Client: Which surface of the target does this nanobody cover?

Consultant: Mainly a helical face and a neighbouring loop of a chemokine interleukin-8-like domain-containing protein from Siluroidei. All structures and binding effects here are computed estimates that experiments would have to confirm.

Client: Here is the target: MLRKLKNTDATMSNAVAALLVFTALLWNNAQAFSNNAADCCLTTTDTFVPRRIVESYIIQTIESGCPIPATVFITKRNRKLCSPPANDLRYPWVMKLIEYMDNRNSKSKGAQ

And the starting nanobody, numbered sequentially: QVQLQESGGGLVQPGGSLRLSCAASGSISDLSLMGWYRQAPGKQREPVAISPTRRPPLYAEPVKGRFTISRDNAQNKVYLQMNSLKPEDTAVYYCWLLNDDEEEPSWGQGTQVTVSS

Predicted structure:
Amino acid sequence: MLRKLKNTDATMSNAVAALLVFTALLWNNAQAFSNNAADCCLTTTDTFVPRRIVESYIIQTIESGCPIPATVFITKRNRKLCSPPANDLRYPWVMKLIEYMDNRNSKSKGAQ
Amino acid sequence: QVQLQESGGGLVQPGGSLRLSCAASGSISDLSLMGWYRQAPGKQREPVAISPTRRPPLYAEPVKGRFTISRDNAQNKVYLQMNSLKPEDTAVYYCWLLNDDEEEPSWGQGTQVTVSS
């Protein structure tokens, strides 16, 4: 009887600990995913973006949970610029800027 | 300052094929875009295909599956293989190049493509 109660308590304690770990993992994943989704561009502008002001970019897609496709340029002052998607043939400068930044980042890594 | 020379245009029957070529010379950046525009009589110039240096090419919807752009980066040449040609493909085809930090492309003089029975 006493050994069975200890085993039951240990089993319940392990299940509670596992549930707490799973819920904590779900919360961390949900907050990370929610923060990314909340930052979607809702519209784009066709204003040319000079390469000297851009630090990084994010490709926004419908498949990743955003309402429209877009190219999100992040400036050196940490501002978001909502530009057309890279496959929009009307705005080839977007793809050009993406290639510039990929090459710049490659050179930084390739120096190893 | 970039110079562009197109070749390979001509007259072809519907369903036929043509291969356009463009040679670029002058001050060309390492990460230029090259591609093709076309202009039919009485219409505005429209994009056909764009070849980035390191990313897959992009195509206008009317030509997807029929046209293939390819690029020789070492020689600064771009090609347009045009298959299953239709009368609505009749136009002057312009090679263009957009250098790295430029807003305005350079244009070739164009080559005529005519698709007619």

What does P52D+R54I+W96L do?

Consultant: Predicted affinity decreases sharply. In CDR2, D52 gives up proline's contact with target M95 and puts a negative charge near target E99, while I54 loses the hydrogen bonds to target E99 and N103. In CDR3, L96 no longer reaches target P92. Any of these could contribute.

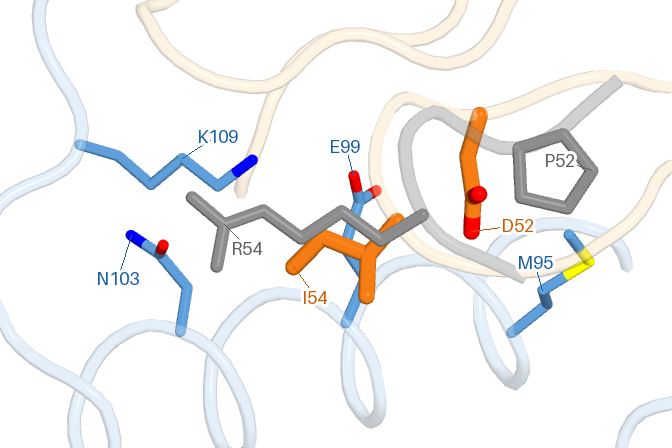
R54I and P52D near target M95, E99 and N103, with old side chains gray, new ones orange and target residues blue. Only one of the repeated predictions is pictured each time, with dashes for its possible hydrogen bonds; a bond that most other predictions lack is treated as absent in the text.

Client: And L33S+R55Y+D100F?

Consultant: It is predicted to bind worse. In CDR1, serine gives up most of leucine's contact with target P92 and K96. CDR2's Y55 trades a salt bridge to target D102 for a hydrogen bond, and CDR3's F100 loses the salt bridge to target R51.

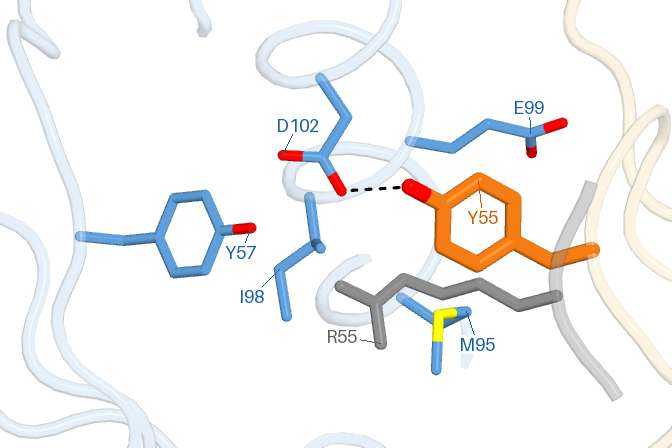
R55Y beside target M95, I98, E99 and D102.

Client: What about T53R+E103Y?

Consultant: The calculation disfavors it. Position 53 in CDR2 keeps its backbone hydrogen bond to target E99, and 103 in CDR3 still touches target F48. Binder L98 slips off target P92, but the contacts explain little else.

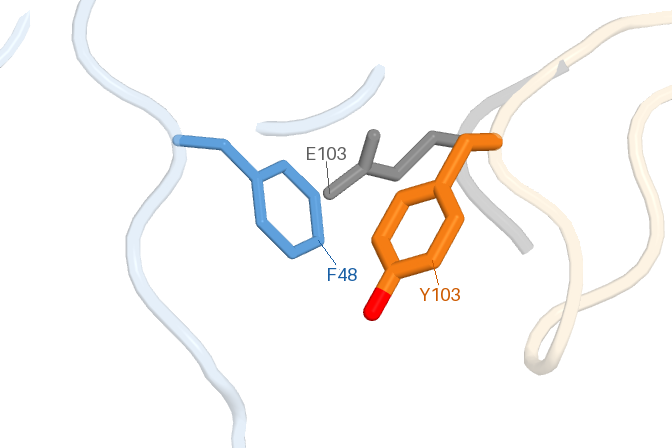
E103Y beside target F48.

Client: How does L31E+R54K+N99W fare?

Consultant: Predicted affinity is essentially unchanged. CDR1's residue 31 leaves target E99 and N103 for a salt bridge with target R51, and K54 keeps arginine's hydrogen bonds. CDR3's W99 loses a backbone bond to target K96, so gains and losses may cancel.

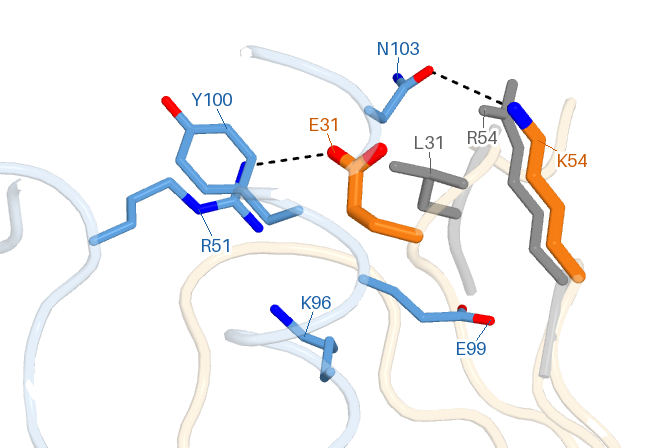
L31E and R54K among target R51, E99, Y100 and N103.

Client: And T53M+R54T?

Consultant: The modelled interface holds about level, and the starting design remains the parent. Both positions keep their backbone bonds to target E99, which need no particular side chain. T54 replaces the hydrogen bond to target N103 with another to E99.

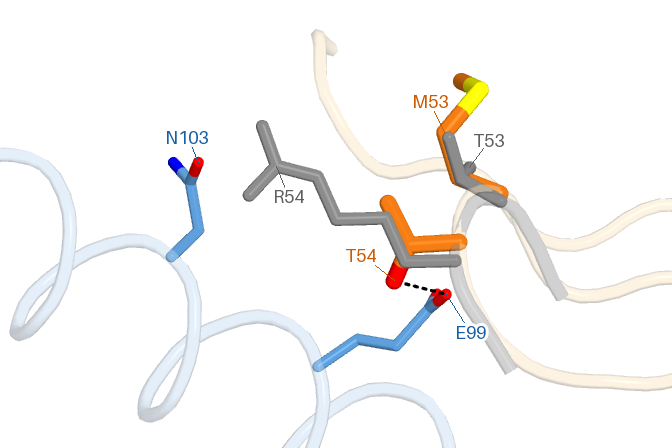
R54T and T53M near target E99 and N103.

Client: What happens with D30E+R54L?

Consultant: Predicted affinity increases, making this the parent. In CDR1, D30 has no stable contact, whereas the longer glutamate reaches target K107 for a salt bridge. L54 keeps the backbone bond to target E99 and lies against E99 and N103. The added reach is a plausible cause, though neither mutation appears alone.

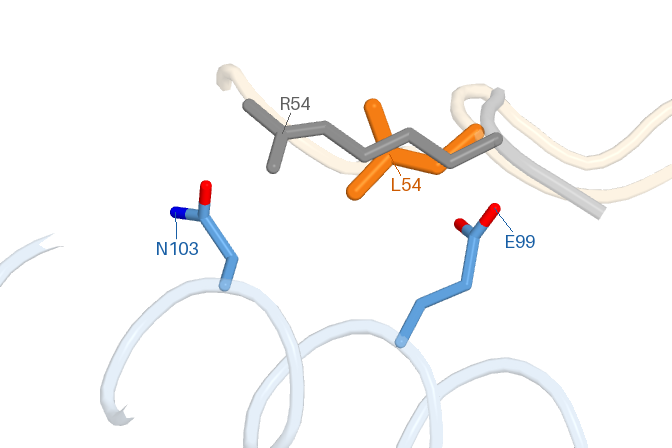
R54L against target E99 and N103.

Client: Then R55S+E103K?

Consultant: The modelled interface deteriorates. S55 hydrogen-bonds to target E99 but loses arginine's contacts with target M95, I98 and D102, probably because it is too short. K103 still touches target F48.

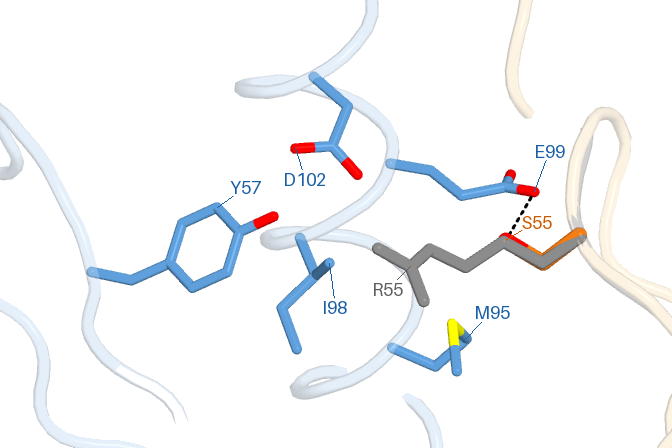
R55S near target M95, I98, E99 and D102.

Client: What does L33Y+D100I give?

Consultant: A large decrease in predicted affinity. Y33 leaves target P92 and hydrogen-bonds to target E99 and the backbone of M95 and K96. I100 rests on target R51 and Y100 without aspartate's salt bridge. The new contacts don't explain the drop, though tyrosine may be too bulky here.

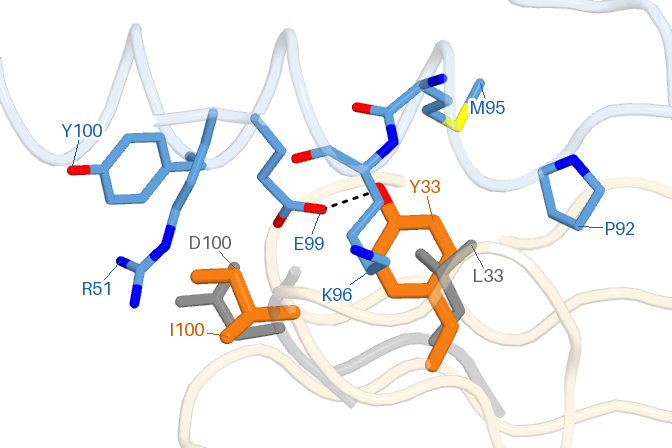
L33Y and D100I among target R51, P92, M95, K96, E99 and Y100.

Client: And E30L+L33V+R55D?

Consultant: This is strongly disfavored by the calculation. L30 loses the salt bridge to target K107, and the shorter V33 loses target P92. D55 abandons target M95, I98 and D102 and brings a like charge near target E99, where repulsion is likely.

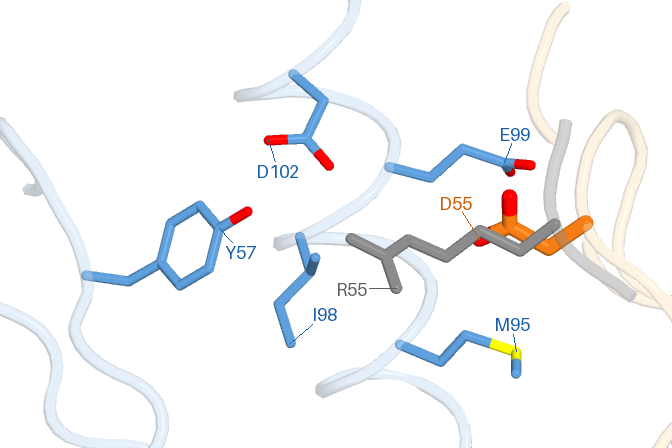
R55D near target M95, I98, E99 and D102.

Client: How about P52Q+R55P?

Consultant: It is predicted to bind far worse, with no reliable pose to inspect. In the parent, both residues touch target M95. Moving a proline within CDR2 may reshape the loop, and proline lacks the backbone NH for hydrogen bonding.

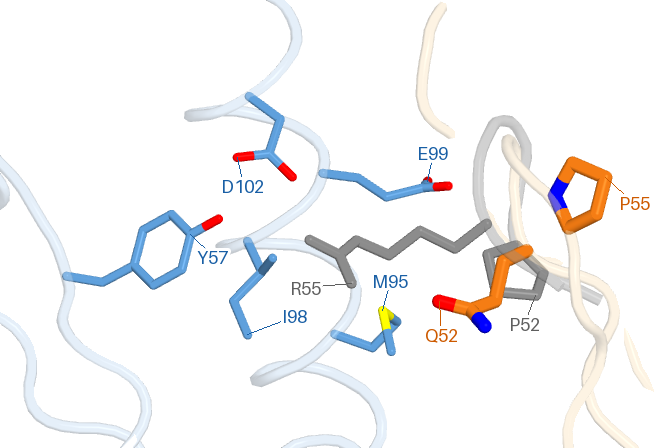
R55P and P52Q laid onto the parent's pose, near target M95, E99 and D102.

Client: And E30D+P52R?

Consultant: The modelled interface deteriorates greatly. Returning to aspartate loses the bridge to target K107, supporting the idea that length matters. R52 still touches target M95, but may lack proline's ability to hold the loop's shape.

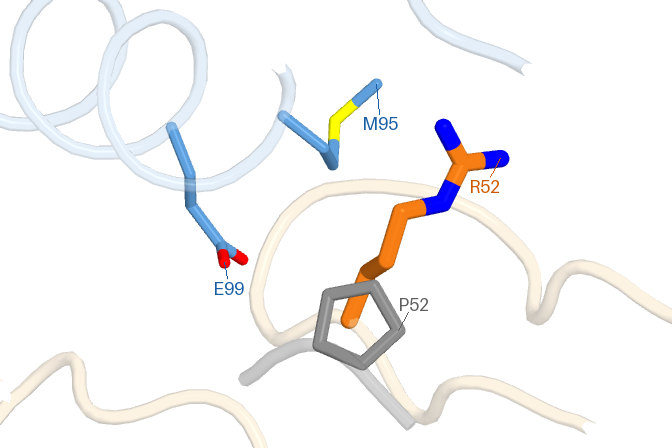
P52R beside target M95 and E99.

Client: What does D100S+E103V do?

Consultant: The calculation favors it, and it becomes the parent. S100 replaces the salt bridge to target R51 with hydrogen bonds, including one through the backbone. V103 leaves target F48 and only grazes target K96. Several other contacts disappear, so the gain is hard to explain, though shedding negative charge from the acidic CDR3 may help.

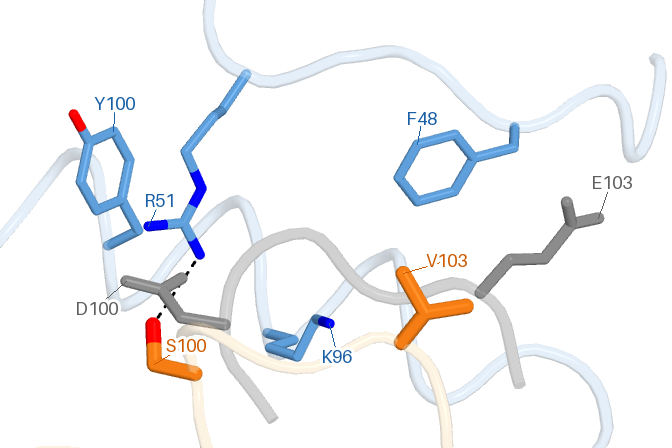
D100S and E103V near target F48, R51, K96 and Y100.

Client: And R55Q+N99Y?

Consultant: Predicted affinity decreases steeply, and the pose becomes uncertain. The parent's R55 touches target Y57, M95, I98, E99 and D102, whereas its N99 only brushes target K96. That suggests losing arginine is costly, without clearing the tyrosine.

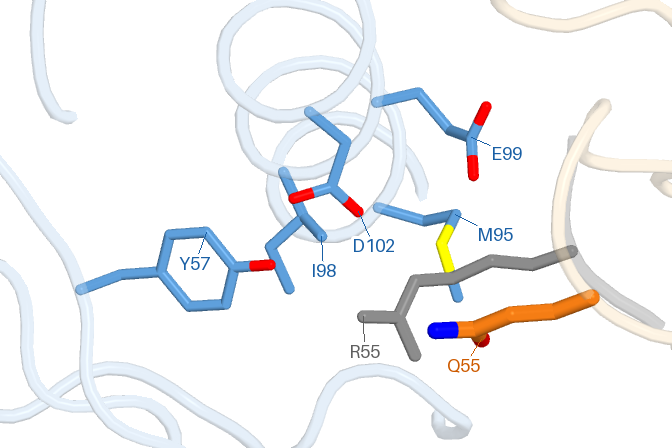
R55Q near target Y57, M95, I98, E99 and D102.

Client: What about L31V+R55Y+D101S?

Consultant: It is predicted to bind better and takes over as parent. V31 touches target E99 as well as N103. Y55 loses the bond to target Y57 and the salt bridge, but lays its ring on target M95, I98 and E99 and hydrogen-bonds to D102. CDR3's residue 101 still only skims target R51. R55Y also appears in the disfavored second round, so the accompanying residues seem to matter.

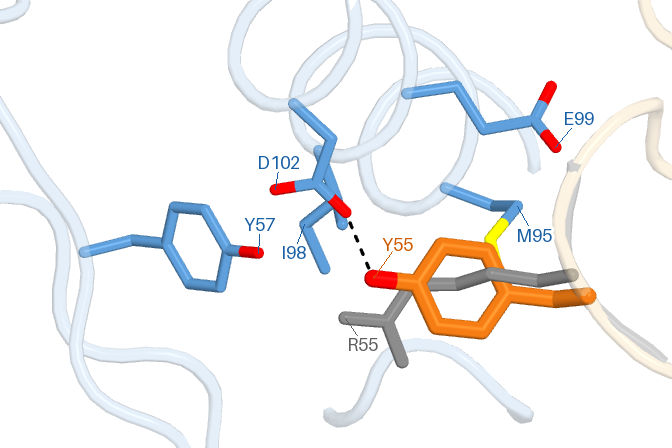
R55Y against target M95, I98, E99 and D102.

Client: And T53G+L54I?

Consultant: The calculation strongly disfavors it and yields no trustworthy pose. Both parent residues bond to target E99 through their backbones. Flexible glycine beside a beta-branched isoleucine could disturb that geometry.

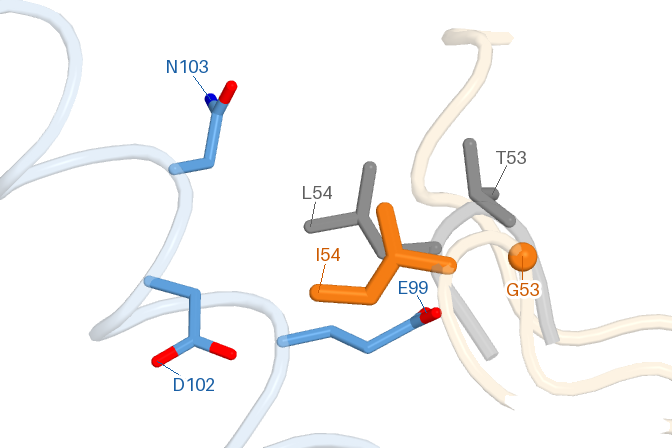
L54I and T53G laid onto the parent's pose, near target E99, D102 and N103.

Client: How does L58P+N99D fare?

Consultant: Predicted affinity decreases a great deal. CDR2's P58 still meets target N87 and L89, and D99 remains at the fringe of target K96, so the contacts offer no explanation. Backbone strain or the added charge might be responsible.

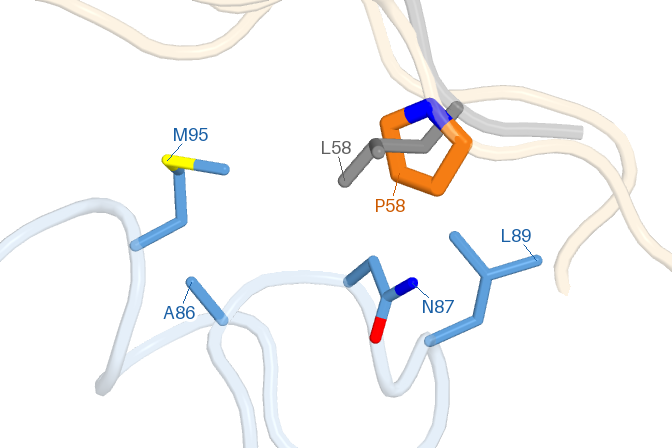
L58P beside target A86, N87, L89 and M95.

Client: And L33Y+L54I+N99D?

Consultant: It is predicted to bind much worse, without a dependable pose. The parent's L33 sits against target P92, M95 and K96, where a ring may crowd, and L54 against target E99. Each mutation occurs in another strongly disfavored combination, but none is isolated.

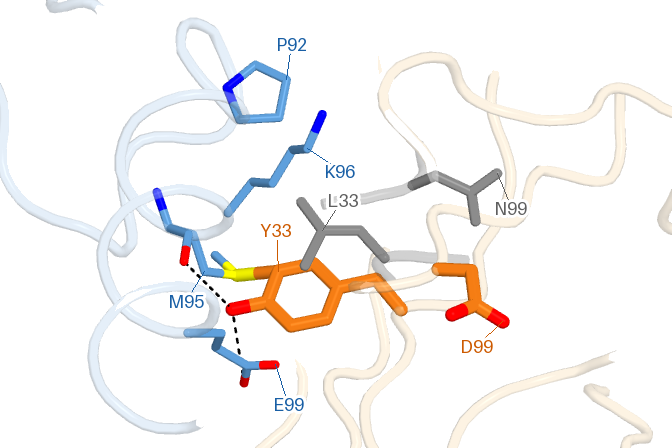
L33Y and N99D near target P92, M95, K96 and E99.

Client: Which design comes out best?

Consultant: The one carrying D30E+L31V+R54L+R55Y+D100S+D101S+E103V. It is predicted to bind far better than the start, with a confidently modelled interface.

Its sequence is: QVQLQESGGGLVQPGGSLRLSCAASGSISEVSLMGWYRQAPGKQREPVAISPTLYPPLYAEPVKGRFTISRDNAQNKVYLQMNSLKPEDTAVYYCWLLNSSEVEPSWGQGTQVTVSS

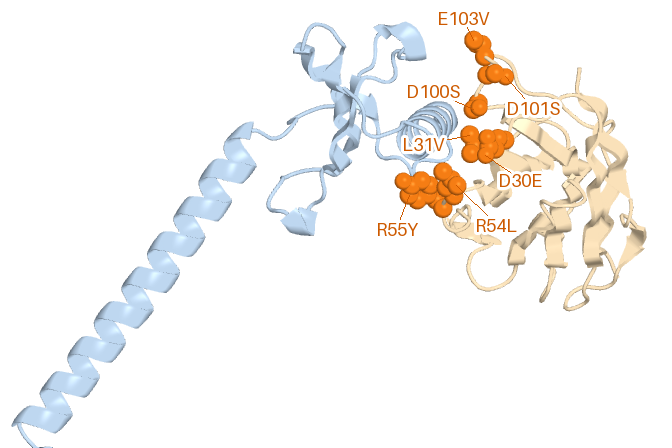
The final complex, with the target pale blue, the binder pale orange and side chains that differ from the start as orange spheres.

Client: So what does this target want from a binder?

Consultant: The predictions favor nonpolar cover for its helix and loop: binder L33, P52 and W96 over target P92 and M95, and P47, I50 and L58 around target L89. Target E99 takes backbone hydrogen bonds from binder positions 53 and 54, which tolerate several side chains. Position 55 suits arginine or tyrosine, long enough to cover target M95 and I98 and bond to D102. At the edges, the favored designs have glutamate at 30 reaching target K107, a small nonpolar residue at 31, and serine at 100 beside target R51.

The calculation disfavors combinations that put aspartate at 52 or 55 near target E99, replace P52 or L33, shorten residue 55, or add glycine or proline to CDR2. Because the mutations always come in groups, these single-position preferences remain inferences.